Scientist: What surface of the target, the ferric uptake regulation protein, does this 76-residue minibinder cover?

The target sequence: MHAHDHHEHHGNDLTKAAQATLEKSGEQWTTMRERVFEALAGFDKPASAYDIAEAVSRAEGRRVAANSVYRILDLFVGANLARRVESANAYMANTHPDCLHDCIFLVCDNCGQTTHIDDDSITRTVRAAAKDMGFSPERPVIEVRGKCADCD

The starting binder: GPSDAAIVVKPQRFRNPRNGGRLTPAFLALAVFRDPRTGKMELRVKMVVVEKGSKPADVRARALRRVRAMVRRAMQ

Predicted structure:
């Protein structure tokens, strides 16, 4: 019998990082906030507040209103635990919640697959151009539209 | 409204991790505007990759349209 089990890179480690980040911001890590974060992190594509509320309702065994979920998602965005993907009016978990760098999302126009990347040249161009336009960005969110390899 | 936004479109190249890090051409569109609800200055950014076989001018126009749509949604 092989003793090697599964390998977890984002599950419990991500939830623990999110908890630490939220508590460092002065907010309480409640059971409901954990449920919302776990539901959000379980989606492999940007998820609407309604999709997340449905997942939380299932996990809780009761109906959870989308308004409650919106408040928590907004809290997570402010604490860098989630990113709003404006083109989809949806949210995505931040897989590096303790990192405050610029967020660049590669979004497939065909399937919606979304990948977070870092890119110094995009970041430099955005910040320089915004400064020339009278704006100093703190945490810009940049969407890059194209096709993923699976859809190309 | 969206006509109050300052908009710039720039050519941009980036190292695309999905094709082995090759430089990929794109257009980067930025809009700076004042959110009428909060009074705060906001930034919206959209980049669109120049796909094989596409005309760069059409991709530039698409990037512009997309960032304008972002501004419209943000001002609603």
């Amino acid at each position: 019998m092989h003793a090697h089990d599964h390998h977890e890179h984002h599950g419990n480690d991500l939830t623990k990082a999110a908890q630490a980040t939220l508590e460092k911001s002065g907010e309480q890590w409640t059971t409901m906030r954990e449920r919302v974060f776990e539901a959000l992190a379980g989606f492999d594509k940007p998820a609407s507040a309604y999709d997340i509320a449905e997942a939380v309702s299932r996990a809780e065994g009761r109906r959870v209103a989308a308004n409650s979920v919106y408040r928590i998602l907004d809290l997570f965005v402010g604490a860098n635990l989630a990113r709003r993907v404006e083109s989809a009016n949806a949210y995505m978990a931040n897989t590096h919640p303790d990192c405050l760098h610029d967020c660049i999302f590669l979004v497939c126009d065909n399937c919606g697959q979304t990948t977070h990347i870092d890119d110094d040249s995009i970041t430099r161009t955005v910040r320089a151009a915004a400064k020339d336009m009278g704006f100093s960005p703190e945490r810009p969110v940049i969407e890059v539209r194209g096709k993923c390899a699976d859809c190309d | 409204g969206p006509s109050d936004a300052a908009i710039v479109v720039k050519p941009q190249r980036f190292r695309n991790p999905r094709n082995g890090g090759r430089l990929t051409p794109a257009f980067l569109a930025l809009a700076v505007f004042r959110d009428p609800r909060t009074g705060k200055m906001e930034l919206r950014v959209k980049m669109v990759v120049v796909e094989k076989g596409s005309k760069p001018a059409d991709v530039r126009a698409r990037a512009l349209r997309r960032v304008r749509a972002m501004v419209r949604r943000a001002m609603q």

Colleague: It covers a largely hydrophobic helix face, including target I122, V126 and M133, and the neighbouring strands. The binder lays its three-stranded sheet across that surface, and its third strand pairs with the backbone of target E143 and R145. All structures and binding changes here are computed, not measured. Each step edits the best binder so far, which we call the reference.

Scientist: Start with R15N and P17Y. Binder R15, on the first strand, grazes target D119, and P17, in the following loop, rests on target L106. Is this variant a weaker or stronger partner?

Colleague: Weaker, the prediction suggests, so the reference stays. The variant has no reliable placement on the target. Losing proline's rigidity may unsettle the loop, but the two edits can't be separated.

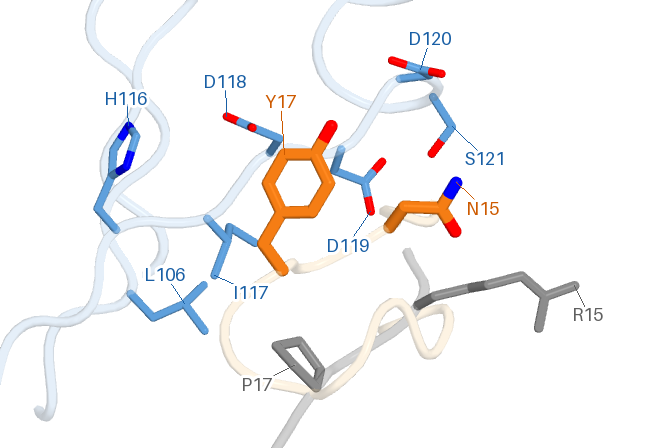
R15N and P17Y overlaid on the reference pose, with old side chains gray, new ones orange and target residues, including L106 and D119, blue. Here and below, any dashes link polar atoms that lie close in one sampled model; only those that persist from model to model count as bonds in the text.

Scientist: Binder R66, on the helix, forms a salt bridge with target D109 and lies against the like-charged target R145. Should R66S go into affinity maturation?

Colleague: It's optional; predicted binding seems unaffected, and the reference keeps arginine. Serine makes no lasting contact, but binder R62 takes over the bridge to D109, which may offset the loss.

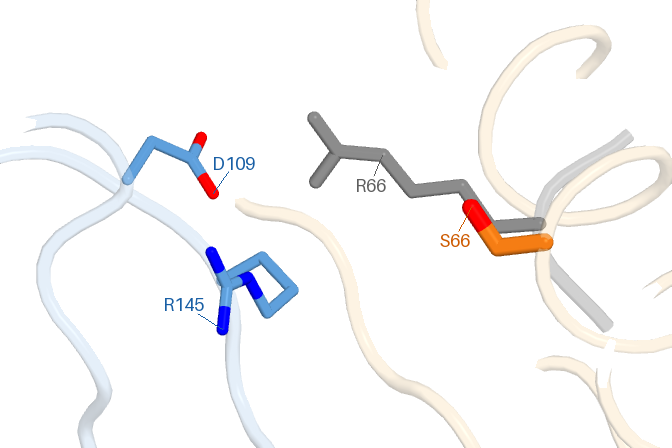
R66S beside target D109 and R145.

Scientist: Binder L28, on the second strand, touches target T125 and V126, while loop residue E51 sits near the like-charged target D109. Do L28F and E51A leave affinity intact?

Colleague: No, predicted affinity drops, and no dependable pose emerges. Removing a repulsion should be harmless, so the phenyl ring may be crowding the target helix, though neither edit is tested alone.

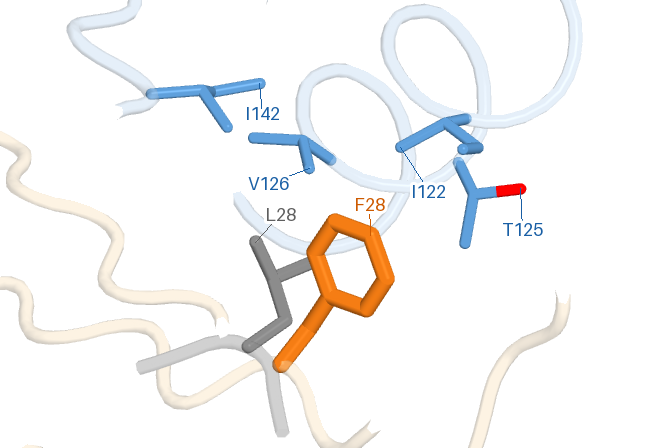
L28F with target I122, T125, V126 and I142.

Scientist: Now L28Q is paired with Q12H. Binder Q12, on the first strand, touches target I122 and hydrogen-bonds to target T125. Where does this variant land relative to the reference?

Colleague: Below it in predicted binding, with its position uncertain. Glutamine at 28 would put a polar amide against hydrophobic target V126, and histidine might not reproduce the hydrogen bond. Either could hurt.

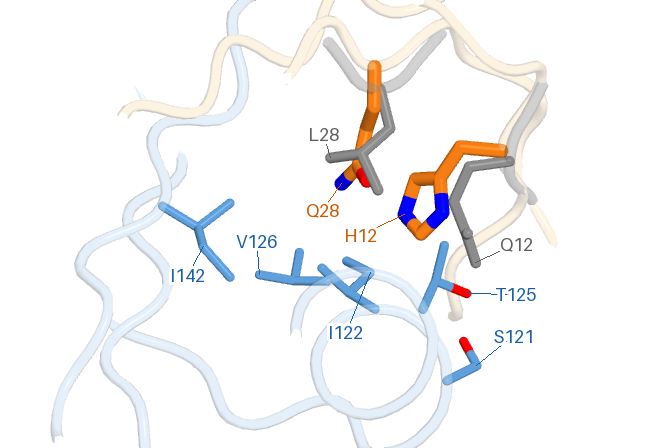
Q12H and L28Q overlaid on the reference pose near target I122, T125 and V126.

Scientist: Binder E42, on the third strand, only brushes target F135, and R66 bridges to target D109. What do E42R and R66D do to binding strength?

Colleague: It's predicted to decrease, and the contacts can't be read reliably. Since serine is tolerated at 66, losing arginine is an unlikely explanation. Aspartate may repel D109, or the charge reversal at 42 may matter.

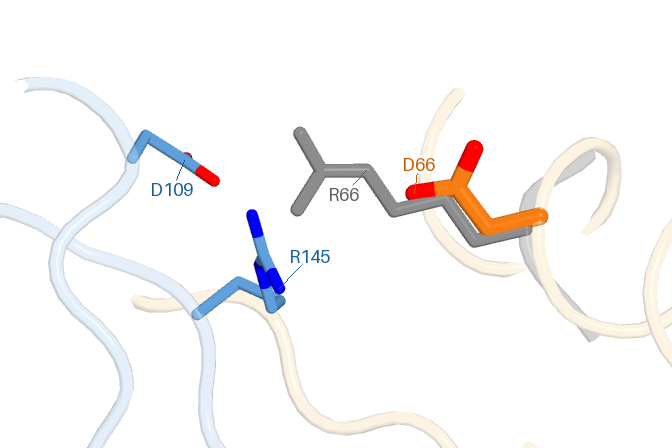
R66D overlaid on the reference pose beside target D109 and R145.

Scientist: Binder R18, in the loop after the first strand, hydrogen-bonds to target Q113 and T115. Does R18W make a weaker or stronger partner?

Colleague: Far stronger, by prediction, and it becomes the reference. Tryptophan keeps a hydrogen bond to Q113 and settles against target L106, V107, C108, G146, K147 and C148, although binder L28 loses touch with target T125. The broad indole ring probably buries a patch that the flexible, charged arginine leaves exposed, while its NH can still serve a polar neighbour.

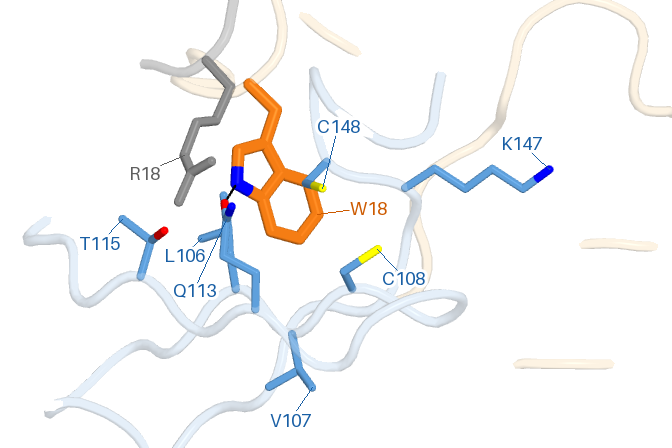
R18W among target L106, V107, C108, Q113, T115, K147 and C148.

Scientist: Binder L43, on the third strand, meets target A130, F135 and P137, while helix residue R68 has no stable partner. Are L43M and R68K worth carrying forward?

Colleague: They're optional; modelled binding is about the same, so the reference stands. Methionine keeps F135 and P137 and trades A130 for target V126 and P140, and K68 stays unengaged. A flexible hydrophobic chain seems able to stand in for leucine.

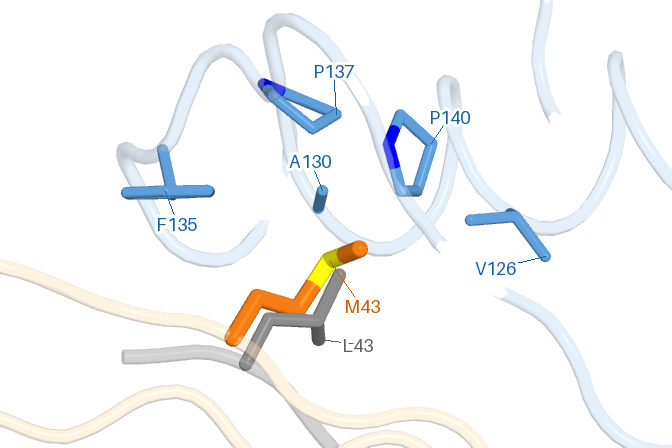
L43M with target V126, A130, F135, P137 and P140.

Scientist: On the binder's first strand, K10 leans on target A129, and F14 on target I122 and V144. Does affinity survive K10S with F14R?

Colleague: No, predicted affinity falls sharply, leaving no trustworthy pose. Arginine would bring a charge into the hydrophobic spot between the target's helix and strand, where shedding water is costly. That's the likelier cause, though shortening K10 may contribute.

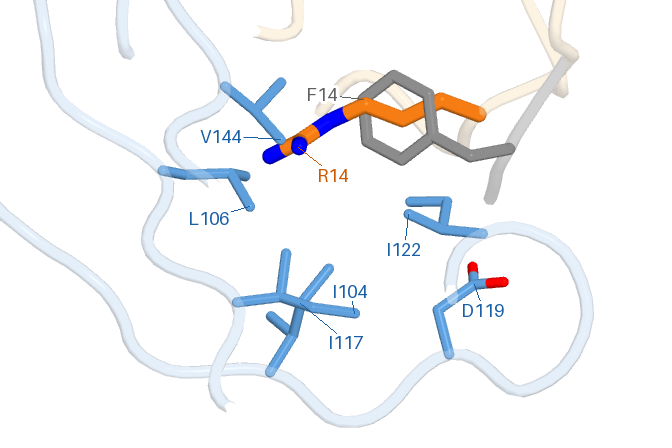
F14R overlaid on the reference pose near target L106, I117, I122 and V144.

Scientist: The next step combines F14L and L43V, changing that same ring and the leucine against target A130, F135 and P137. Where does it land?

Colleague: Far below the reference in the prediction, without a settled placement. Both replacements are hydrophobic but smaller, so reach and shape appear to matter as well as greasiness. That fits the tolerance of the longer methionine at 43, but we can't divide the blame.

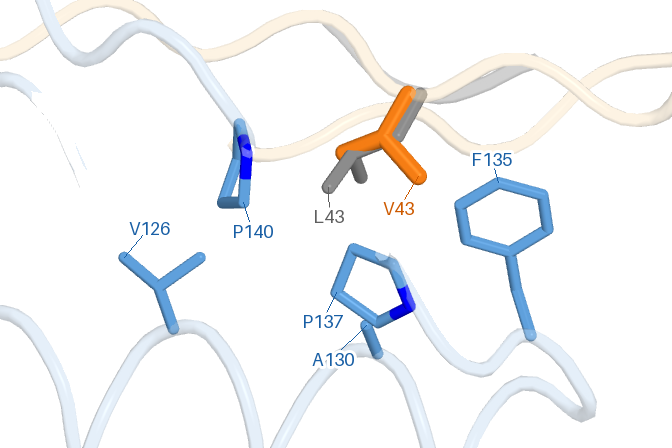
L43V overlaid on the reference pose near target A130, F135 and P137.

Scientist: On the third strand, binder V45 touches target V126 and I142. Binder M47 touches target I122 and V144, and pairs with the backbone of target E143 and R145. What is the impact of V45K with M47H?

Colleague: Computed binding strength decreases greatly, and no clear binding mode remains. Both positions face hydrophobic target residues, which probably can't compensate for burying a charged amine or a polar imidazole.

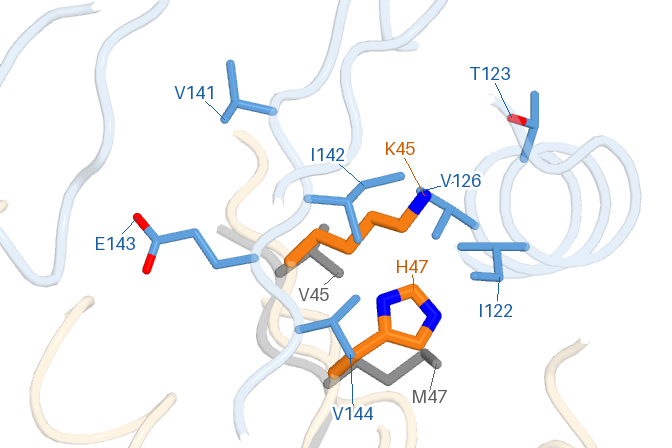
V45K and M47H overlaid on the reference pose near target I122, V126, I142 and V144.

Scientist: What about M47A alone, trimming the side chain that meets target I122 and V144? Weaker or stronger?

Colleague: Much weaker, as modelled. Alanine keeps the backbone hydrogen bonds and still touches V144, but no longer reaches I122. Other contacts shift too, with binder L28 leaving target V126. Strand pairing alone seems insufficient: methionine probably fills the space between the target's strand and helix.

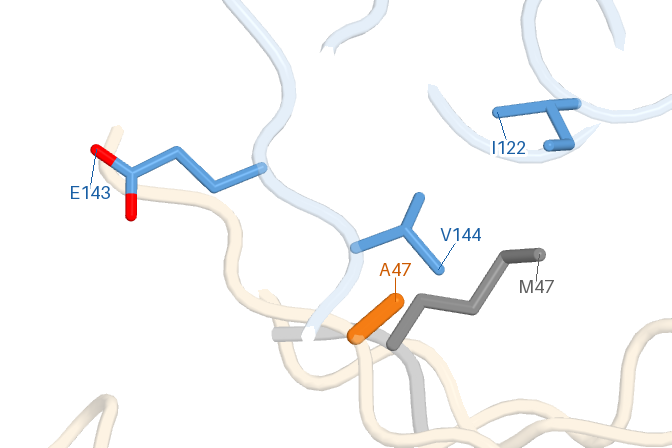
M47A with target I122, E143 and V144.

Scientist: In this reference, binder Q12 hydrogen-bonds to target S121 and T125 and touches target I122, while V45 sits against target V126 and I142. Should Q12E with V45A go forward?

Colleague: No; the pair is predicted to undermine binding severely. Glutamate still touches T125 but loses the hydrogen bonds and I122. Alanine keeps V126 and makes a backbone hydrogen bond with target E143, yet loses I142. Poorer polar pairing and a gap in the hydrophobic layer could both contribute.

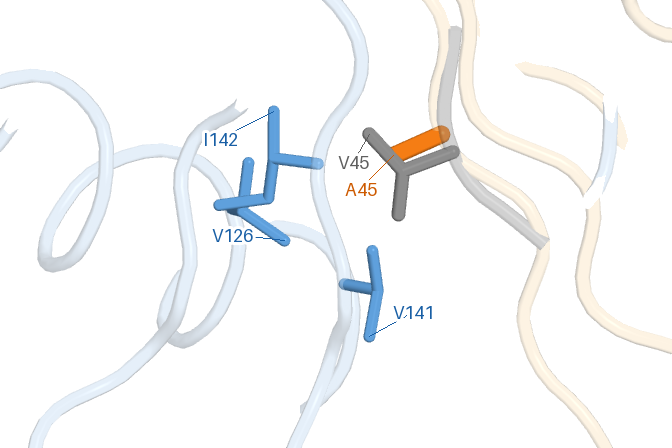
V45A with target V126, V141 and I142.

Scientist: Back to binder R66, beside target D109 and R145. Does R66K leave affinity intact?

Colleague: Yes, predicted affinity is about the same, and the reference is unchanged. Lysine stays against R145 but doesn't bridge to D109. Together with the serine result, this suggests that a salt bridge from this position is dispensable.

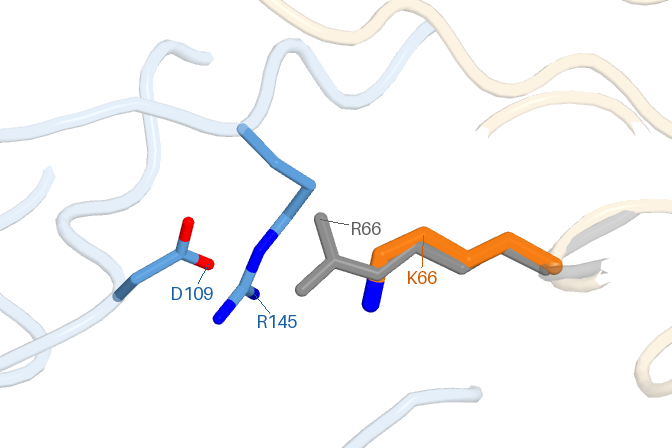
R66K beside target D109 and R145.

Scientist: Take E42I and V45W. Binder E42 skims target F135, and V45 nestles against target V126 and I142. How does the variant compare with the reference?

Colleague: Its predicted binding is far below, and no convincing pose forms. Tryptophan may be too bulky for the space valine occupies and could pry the paired strands apart, although E42I isn't ruled out.

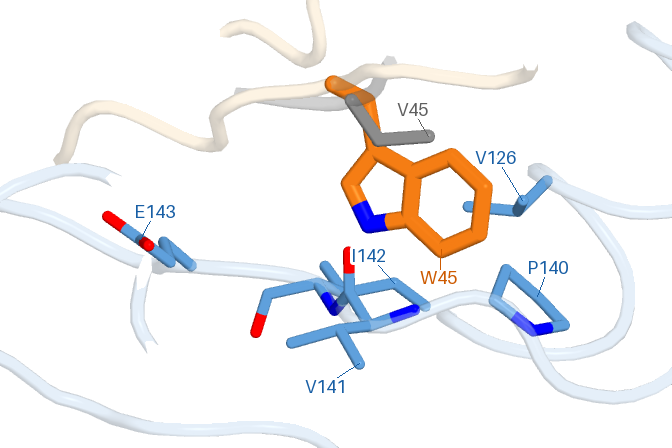
V45W overlaid on the reference pose near target V126, P140, I142 and E143.

Scientist: Now E42W, at that same glancing contact, comes with R44K. Binder R44, also on the third strand, forms a salt bridge with target E86. What happens to binding strength?

Colleague: It decreases in the prediction. Tryptophan still only grazes target F135, and lysine holds no lasting contact. The large ring seems to gain little here, while the shorter lysine may fall short of E86. Either edit could be responsible.

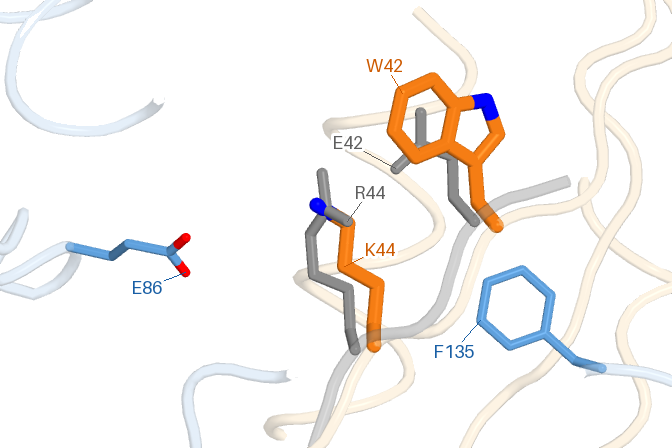
R44K and E42W with target E86 and F135.

Scientist: Binder Q12 hydrogen-bonds to target S121 and T125, and helix residue R73 lightly touches target E86. Is the variant with Q12V and R73H a weaker or stronger partner?

Colleague: Weaker, it appears from the prediction. Valine keeps only the contact with target I122, and histidine finds no regular partner. Valine's side chain can't hydrogen-bond, which plausibly explains the drop, though R73H may share in it.

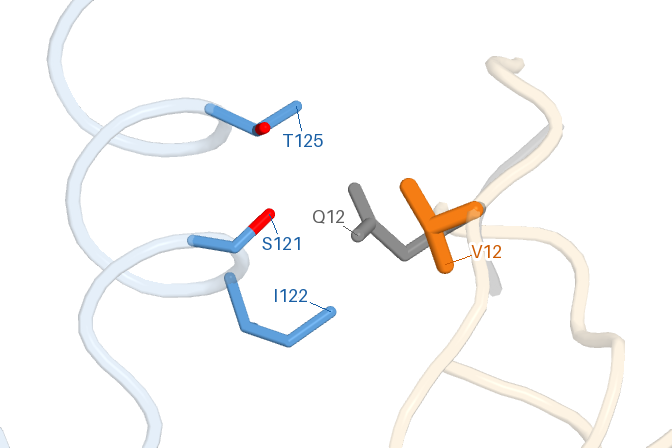
Q12V with target S121, I122 and T125.

Scientist: Binder V32, on the second strand, rests on target M133 and F135, and helix residue M70 on target E86. Do V32I and M70H belong in affinity maturation?

Colleague: No; they're expected to weaken binding. Both new residues keep the same partners. Elsewhere, binder K46 and R73 gain salt bridges to E86, while K46 slips off target R145 and binder L43 off target A130. These mixed changes don't clearly explain the result.

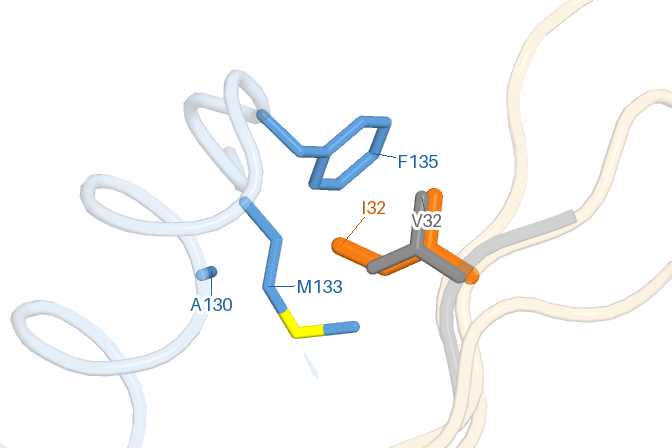
V32I with target A130, M133 and F135.

Scientist: Neither N19, in the binder's loop, nor R62, on its helix, has a stable contact with the target. Do N19K and R62D leave affinity as it is?

Colleague: No, predicted affinity actually increases, and both edits join R18W in the reference. K19 forms a salt bridge with target D152, while D62 stays unengaged. Nearby, binder F14 gains target I117 and W18 settles onto target Q113 and T115, although contacts with target G146, A129 and A130 are lost from W18, L30 and L43 respectively. The new charge pair may help anchor the loop, but no variant isolates it.

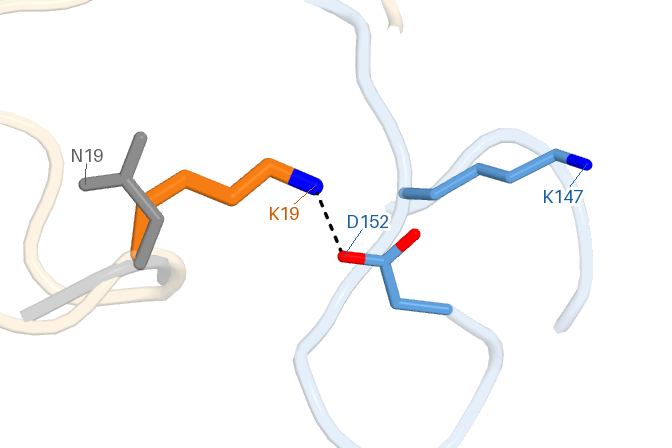
N19K beside target K147 and D152.

Scientist: Binder W18 now covers target L106, V107, C108, Q113, T115, K147 and C148, and R66 still bridges to target D109. Where does W18Q with R66W land?

Colleague: Below the reference in predicted binding. Glutamine keeps L106, T115 and C148 and adds a backbone hydrogen bond with target A149, but gives up the rest of the patch. W66 lies against target E143 and R145, without the bridge. Reduced burial at 18 would fit the earlier R18W step, though the bulky ring at 66 may also cost something.

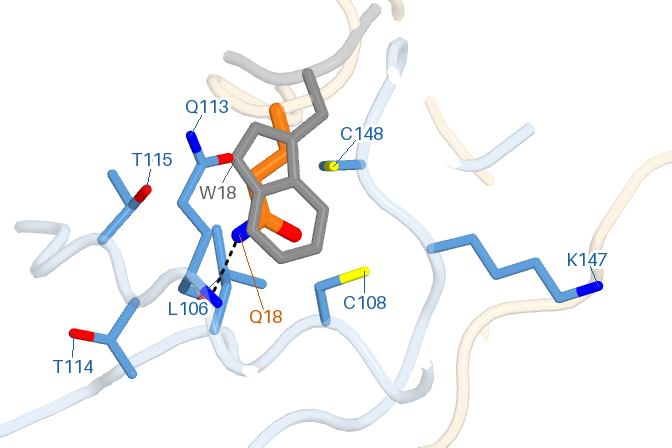
W18Q among target L106, C108, Q113, T115, K147 and C148.

Scientist: Which design comes out best overall?

Colleague: The one carrying R18W, N19K and R62D. It's predicted to bind far better than the start, and its interface is modelled with confidence.

Its sequence: GPSDAAIVVKPQRFRNPWKGGRLTPAFLALAVFRDPRTGKMELRVKMVVVEKGSKPADVRADALRRVRAMVRRAMQ

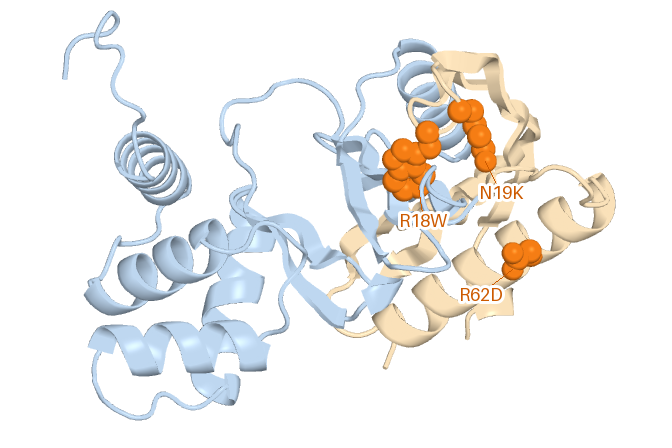
The whole final complex, with the target pale blue, the binder pale orange and the side chains from R18W, N19K and R62D as orange spheres.

Scientist: So what does this target want from a binder?

Colleague: The predictions favor a strand paired with target E143 and R145, backed by well-fitted hydrophobic side chains. The clearest evidence, from single edits, is for a long nonpolar side chain at binder 47 and a broad aromatic ring at binder 18, over the patch around target L106 and C148. Paired edits suggest keeping the binder's phenylalanine at 14, valine at 45, leucine at 28, and leucine or methionine at 43.

Around that core, they tentatively favor polar binder residues with specific partners: Q12 for target S121 and T125, K19 for target D152, and R44 for target E86. Binder position 66 accepts serine or lysine, so not every visible salt bridge matters much.

They disfavor charged or polar groups in the hydrophobic layer, smaller side chains that leave it underfilled, and probably large rings at binder 28 or 45. Added bulk seems to pay where there is uncovered target surface to lie against, as there is beside binder 18.